Biochemist: A leucine on a target strand offers a binder both its hydrophobic side chain and its backbone. It belongs to a bacterial SnoaL-like domain-containing protein, and the binder is a nanobody, numbered sequentially along its chain.

The target is: MAAKEVIMAYVEALGKGDVPTAFSYFSEEVQWHQPGNNQFSGLKKGADEIGKMISSMMEVSKGTFALTPNGNLMGNGNLVAMPLRFSGTIDDRKMDMSGIDLFQVEAGKITEIWLFSEDQEAEDTFWGK

The starting nanobody is: EVQLVESGGGLVQPGGSLRLSCAASRFISSFSAMYWVRQAPGKGLEWVSEIALLMGTIKYPDSVKGRFTISRDNAKNTLYLQMNSLRPEDTAVYYCAARDWWSRVSDDPNDLDYRGQGTLVTVSS

Predicted complex (target, then binder):
Amino acid sequence: MAAKEVIMAYVEALGKGDVPTAFSYFSEEVQWHQPGNNQFSGLKKGADEIGKMISSMMEVSKGTFALTPNGNLMGNGNLVAMPLRFSGTIDDRKMDMSGIDLFQVEAGKITEIWLFSEDQEAEDTFWGK
Amino acid sequence: EVQLVESGGGLVQPGGSLRLSCAASRFISSFSAMYWVRQAPGKGLEWVSEIALLMGTIKYPDSVKGRFTISRDNAKNTLYLQMNSLRPEDTAVYYCAARDWWSRVSDDPNDLDYRGQGTLVTVSS
Repeated sequence: MAAKEVIMAYVEALGKGDVPTAFSYFSEEVQWHQPGNNQFSGLKKGADEIGKMISSMMEVSKGTFALTPNGNLMGNGNLVAMPLRFSGTIDDRKMDMSGIDLFQVEAGKITEIWLFSEDQEAEDTFWGK
Repeated sequence: EVQLVESGGGLVQPGGSLRLSCAASRFISSFSAMYWVRQAPGKGLEWVSEIALLMGTIKYPDSVKGRFTISRDNAKNTLYLQMNSLRPEDTAVYYCAARDWWSRVSDDPNDLDYRGQGTLVTVSS
């Protein structure tokens, strides 16, 4: 399965709220890199840590955290870039910005992900410490 | 225990509007997706609207697209369905439903983790 097709399937599953199917595309040793200097920043290793991070983001934002595709997937070999827009509200703080998830795919599995945020300072302020 | 309680149903003339509400007993952020489904007299359950809570993806079947709008108010733990331009064929019991984060999605609307008791919408002259 080509790298772009793996990410398309991953995104389609997330679009249905089908988290088990989406996470089945992660390799066992998947690594997720959250940028910046906030409570979620840094390396998440494995599906469990990634899931905990997302659950925590939903909890602290009281379910307002949202993430949508914001353009076509772009491939380069085993790397796939996904433009996205993400937003949320925590009390009176609001976030709404563009970003990119960069995926590395090997043997039909996602092995590594880096998020790039358009306005890192705003994101850090939004999530806080 | 999860409880979903629908309200807002009633009798309305064709062309009219209704807004359904669904109060949840816990943060709706604890679900991977929420739904409206309906059951017309003598028929099975059918999908009416879907919202995937992380991606914000919203889907409607062609039969209601452009007339119905799903929305949510997370602070109030409430899901809404705004129904406009109602037709007699929209007559049904409408159910709010939800799926847990780790539950598999299927195409069968009977295969939902949680479903409320329903609220009756009757569209008649």

Structural biologist: The structures and the changes in binding all come from computation, and none is measured.

Biochemist: What does Trp101Met do in the nanobody's CDR3?

Structural biologist: It scores above the start and becomes the incumbent, the design that further mutations build on. Tryptophan lies against target Val19, Ile54 and Met58, while methionine keeps only Val19. The ring may fit awkwardly, but the contacts alone don't explain the gain.

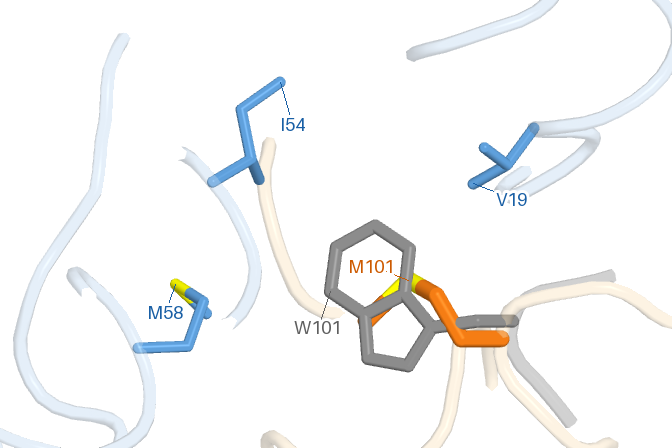
Trp101Met is shown with the old side chain gray, the new one orange, and target Val19, Ile54 and Met58 blue. Here and below, any dashes link polar atoms that lie close in one sampled model; the description keeps to bonds found in a majority of the models.

Biochemist: And Ser29Tyr, in CDR1?

Structural biologist: Predicted binding is about the same, so serine stays. It grazes target Met58 and Gly63, whereas tyrosine rests on Lys62 and Gly63. Binder Leu53 gains packing on target Met58 while binder Leu54 loses it on Leu67, perhaps an even trade.

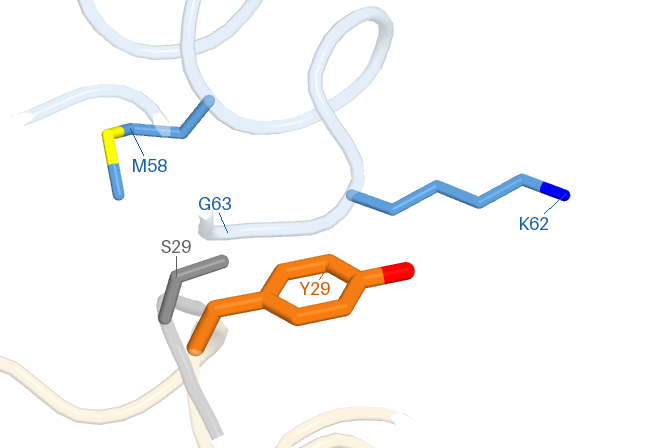
Ser29Tyr is shown beside target Met58, Lys62 and Gly63.

Biochemist: How about Ser29Asp/Val105Ile?

Structural biologist: That variant scores far below the incumbent. Aspartate presses against target Met58 and Glu59, and in CDR3 isoleucine keeps valine's contact with target Asp18. Repulsion from Glu59 is plausible, though the mutations aren't separated.

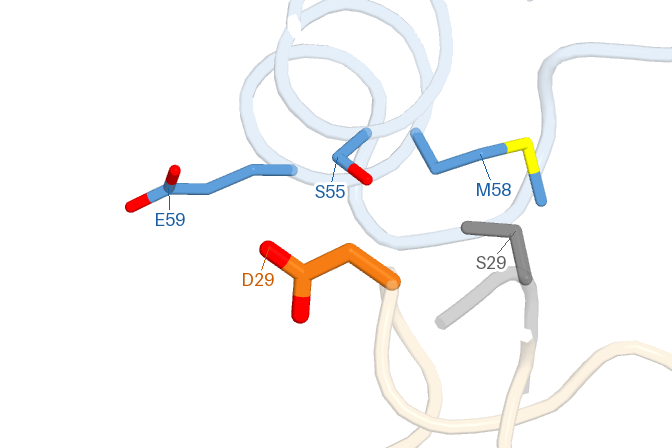
Ser29Asp is shown near target Ser55, Met58 and Glu59, with the old binder laid onto the new pose.

Biochemist: What happens with Gly56Pro in CDR2?

Structural biologist: It is expected to help, and it is kept. Glycine has no stable contact, but proline sits against target Ala66 and may also stiffen the loop. That apparently outweighs losing binder Ala52's contact with target Lys16 and binder Asn74's hydrogen bond to target Gly63.

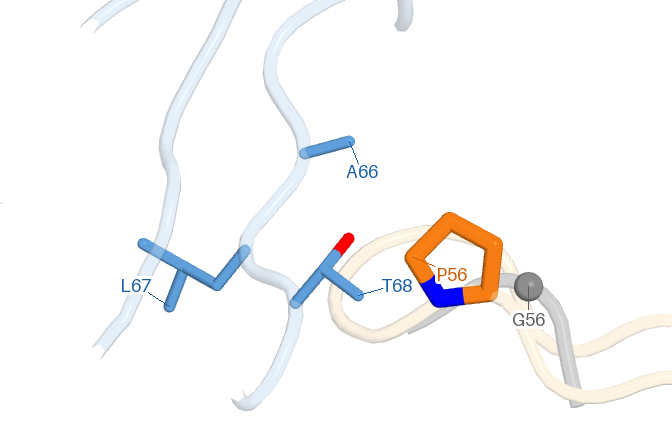
Gly56Pro is shown with target Ala66, Leu67 and Thr68.

Biochemist: And Ser30Lys/Ala52Ser?

Structural biologist: Predicted binding is stronger, so both join the incumbent. In CDR2, Ala52 simply touches target Gly15, whereas serine hydrogen-bonds to its backbone. Position 30 in CDR1 makes no lasting contact either way. The new bond is the likelier cause, but neither mutation appears alone.

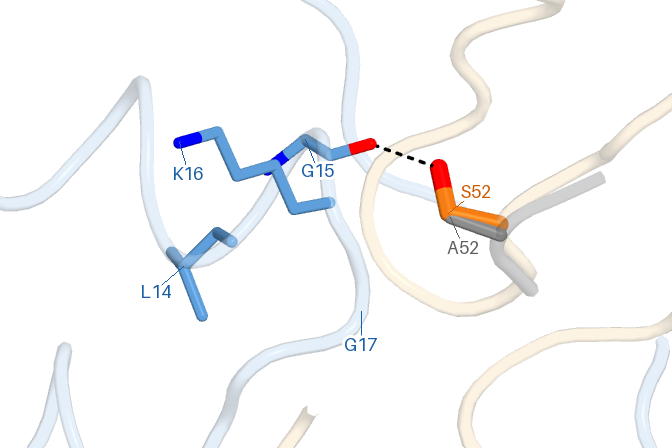
Ala52Ser is shown with target Leu14, Gly15, Lys16 and Gly17.

Biochemist: What about Met55Thr in CDR2?

Structural biologist: It is expected to hurt badly. Methionine spans target Val11 and Leu14 on a helix and Leu67 and Pro69 on the strand. Threonine hydrogen-bonds to the backbone of Leu14 and Gly15 but no longer reaches Val11 or Pro69. Polar bonds seem a poor substitute for filling this hydrophobic patch.

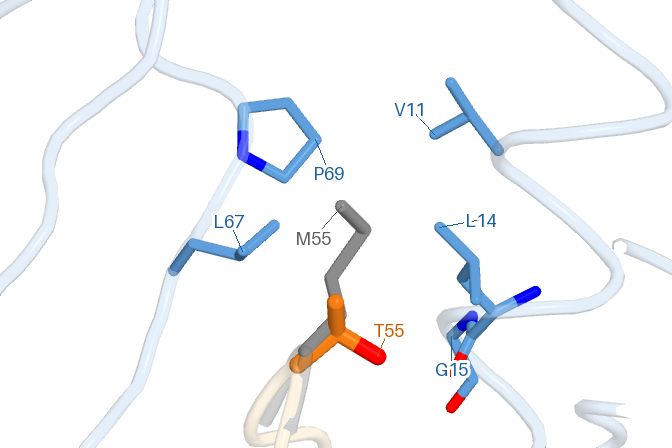
Met55Thr is shown among target Val11, Leu14, Gly15, Leu67 and Pro69.

Biochemist: How does Ile28Leu/Val105Pro fare?

Structural biologist: It scores below the incumbent. In CDR1, Ile28's light touch on target Lys62 and Gly63 disappears, as does binder Ser29's contact with Lys62. Proline still meets target Asp18 but might constrain CDR3. Either change could be responsible.

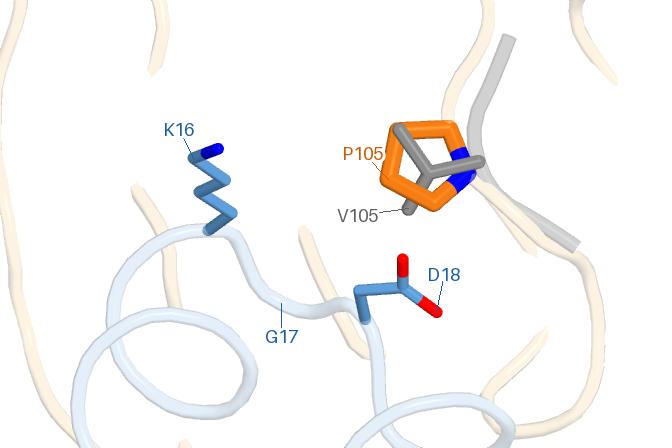
Val105Pro is shown beside target Lys16, Gly17 and Asp18.

Biochemist: And Ile28Leu/Met55Phe?

Structural biologist: Predicted binding is much weaker. The same CDR1 contacts go, while phenylalanine retains methionine's partners. Since this variant shares Ile28Leu with the previous one and falls further, I suspect the rigid ring fits poorly, though that isn't isolated.

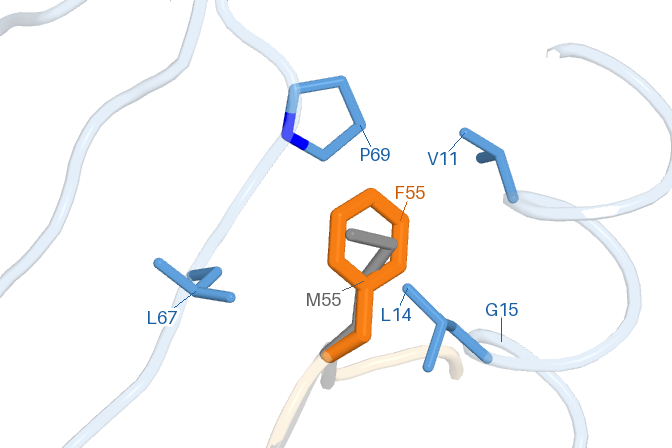
Met55Phe is shown among target Val11, Leu14, Gly15, Leu67 and Pro69.

Biochemist: What does Glu50Arg/Leu53Asp do to CDR2?

Structural biologist: The pair scores far below the incumbent. Either residue at 50 only brushes target Lys16. Leu53 skims target Phe65 and Ala66, whereas aspartate lies against Met58, and framework Arg72 loses its hydrogen bond to target Gly63. A carboxylate on a nonpolar surface could be costly, as could arginine near lysine.

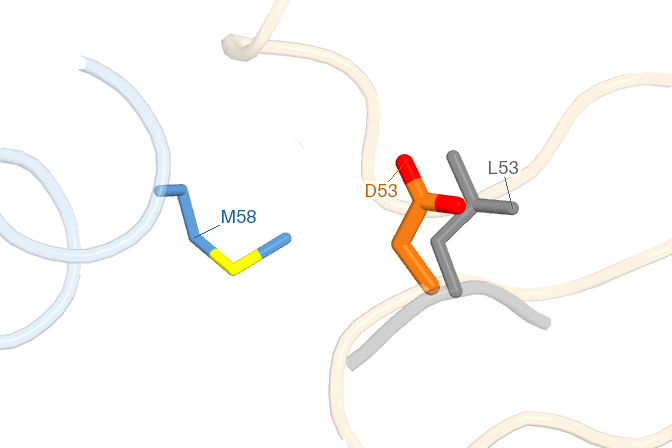
Leu53Asp is shown with target Met58.

Biochemist: And Ile28Glu/Leu54Gln?

Structural biologist: Predicted binding is far weaker. The variant can't be placed reliably, so its contacts are unknown. In the incumbent, Ile28 is peripheral, while CDR2's Leu54 nestles against target Phe65 and Leu67 and pairs with the Leu67 backbone. Making that leucine polar is my main suspect.

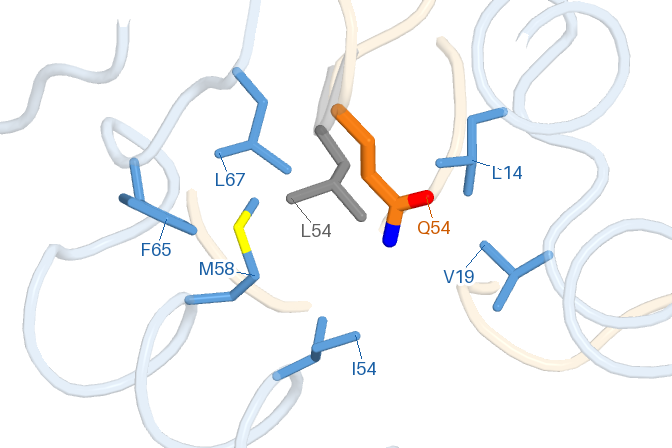
Leu54Gln is laid onto the earlier design's pose, among target Leu14, Val19, Ile54, Met58, Phe65 and Leu67.

Biochemist: What about Met55Leu?

Structural biologist: It is expected to hurt greatly. Leucine keeps methionine's partners, adds target Thr68 and forms a backbone hydrogen bond with Leu67. However, binder Leu54 loses its own bond to Leu67 and its packing on target Phe65. The branched side chain seems to shift the loop, so even a conservative swap can disturb its neighbours.

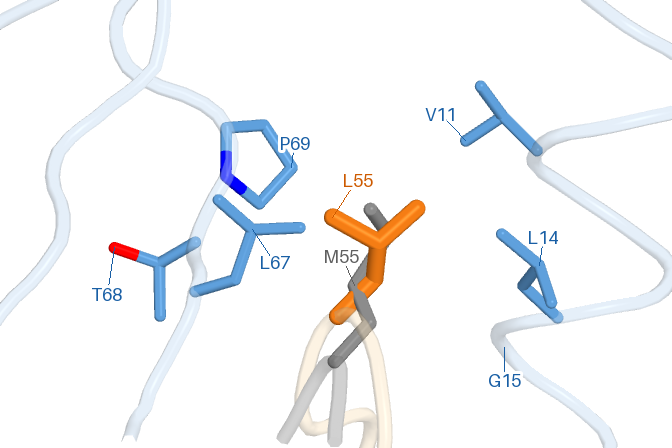
Met55Leu is shown among target Val11, Leu14, Gly15, Leu67, Thr68 and Pro69.

Biochemist: And Arg99Gly in CDR3?

Structural biologist: It scores about level, and arginine stays. Neither residue holds a contact with the target, which fits that result.

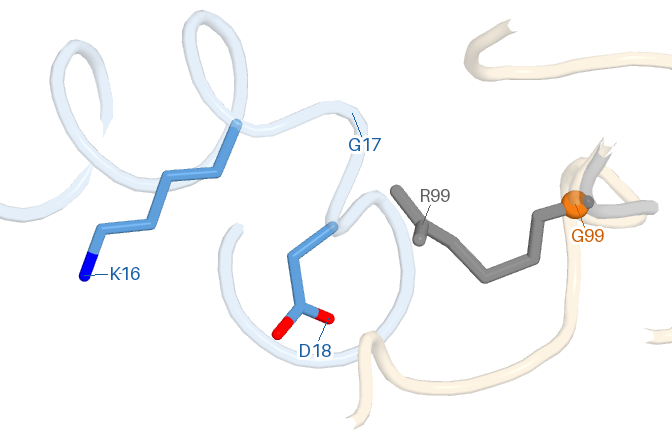
Arg99Gly is shown with target Lys16, Gly17 and Asp18.

Biochemist: How does Ser29Phe/Ser52Gly compare?

Structural biologist: Predicted binding is weaker. Phenylalanine keeps target Met58 but trades Lys62 for Glu59, and glycine gives up the hydrogen bond to target Gly15. Tyrosine is tolerated at 29 in an earlier background, so I lean toward the missing bond as the cause.

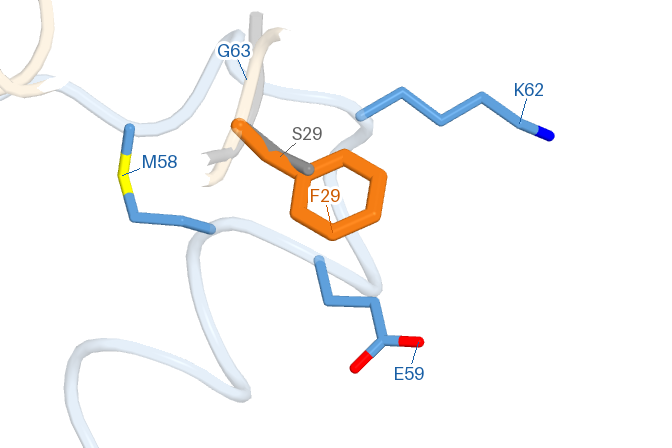
Ser29Phe is shown near target Met58, Glu59, Lys62 and Gly63.

Biochemist: What of Met101Ile/Ser103Met in CDR3?

Structural biologist: It scores far below the incumbent. Isoleucine still meets target Val19, and position 103 adds only a faint touch on target Asp18 to that on Pro20. These contacts don't account for the drop.

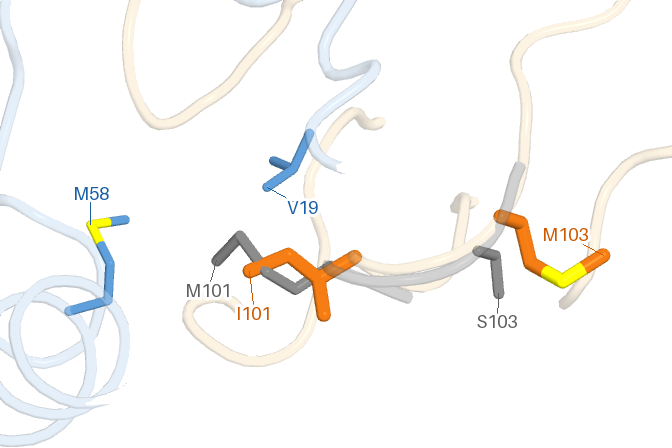
Met101Ile/Ser103Met is shown with target Val19 and Met58.

Biochemist: And Leu53Ile/Ser103Asn?

Structural biologist: Predicted binding is essentially unchanged, so the incumbent stands. Isoleucine adds glancing contacts with target Met58 and Gly63, and asparagine, like serine, grazes Pro20. Binder Trp102 gains a hydrogen bond to target Ser55 while binder Thr57 loses one to Gly15, possibly cancelling out.

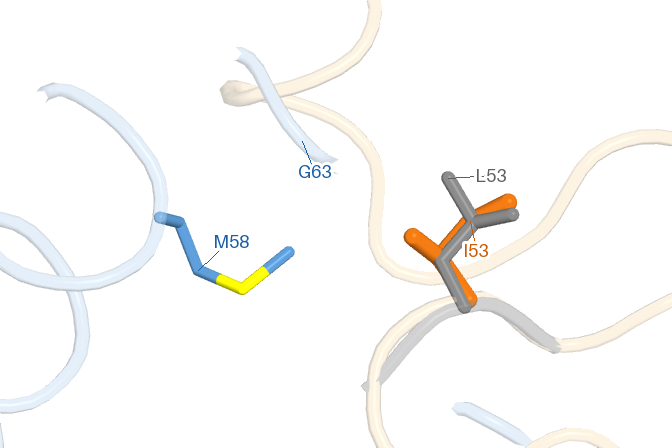
Leu53Ile is shown beside target Met58 and Gly63.

Biochemist: Which design comes out best overall?

Structural biologist: The one carrying Ser30Lys/Ala52Ser/Gly56Pro/Trp101Met. It scores far above the start, with a confidently predicted interface.

Its sequence is: EVQLVESGGGLVQPGGSLRLSCAASRFISKFSAMYWVRQAPGKGLEWVSEISLLMPTIKYPDSVKGRFTISRDNAKNTLYLQMNSLRPEDTAVYYCAARDMWSRVSDDPNDLDYRGQGTLVTVSS

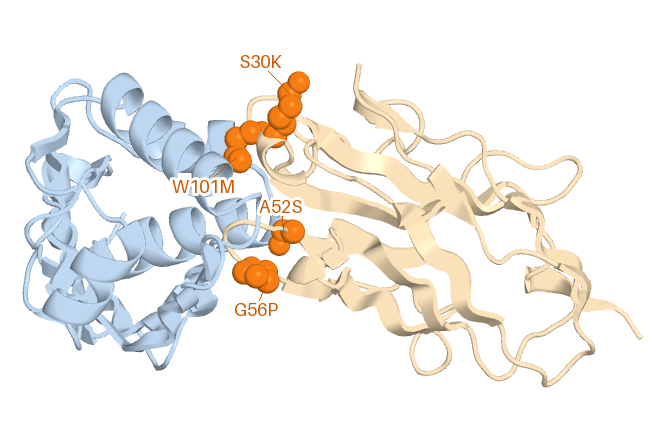
The whole final complex is shown with the target pale blue, the binder pale orange, and side chains that differ from the start as orange spheres.

Biochemist: So what does this target want from a binder?

Structural biologist: The predictions favor a hydrophobic CDR2 fitted closely around target Leu67. Binder Leu54 pairs with that residue's backbone, flexible, unbranched Met55 bridges helix and strand, and Pro56 rests on target Ala66. Small hydroxyl-bearing residues appear to suit the rim, where binder Ser52 and Thr57 bond to the backbone of target Gly15, and Ser32 to that of Gly17. In CDR3, methionine is favored over tryptophan at 101, alongside Trp102, which covers target Val19 and Phe23.

They disfavor threonine or leucine at binder position 55. Less certainly, because those mutations come in pairs, they argue against phenylalanine at 55, a polar residue at 54, glycine at 52 and aspartate at 29 or 53. They also suggest that added contacts are no gain when the fit around target Leu67 is disturbed.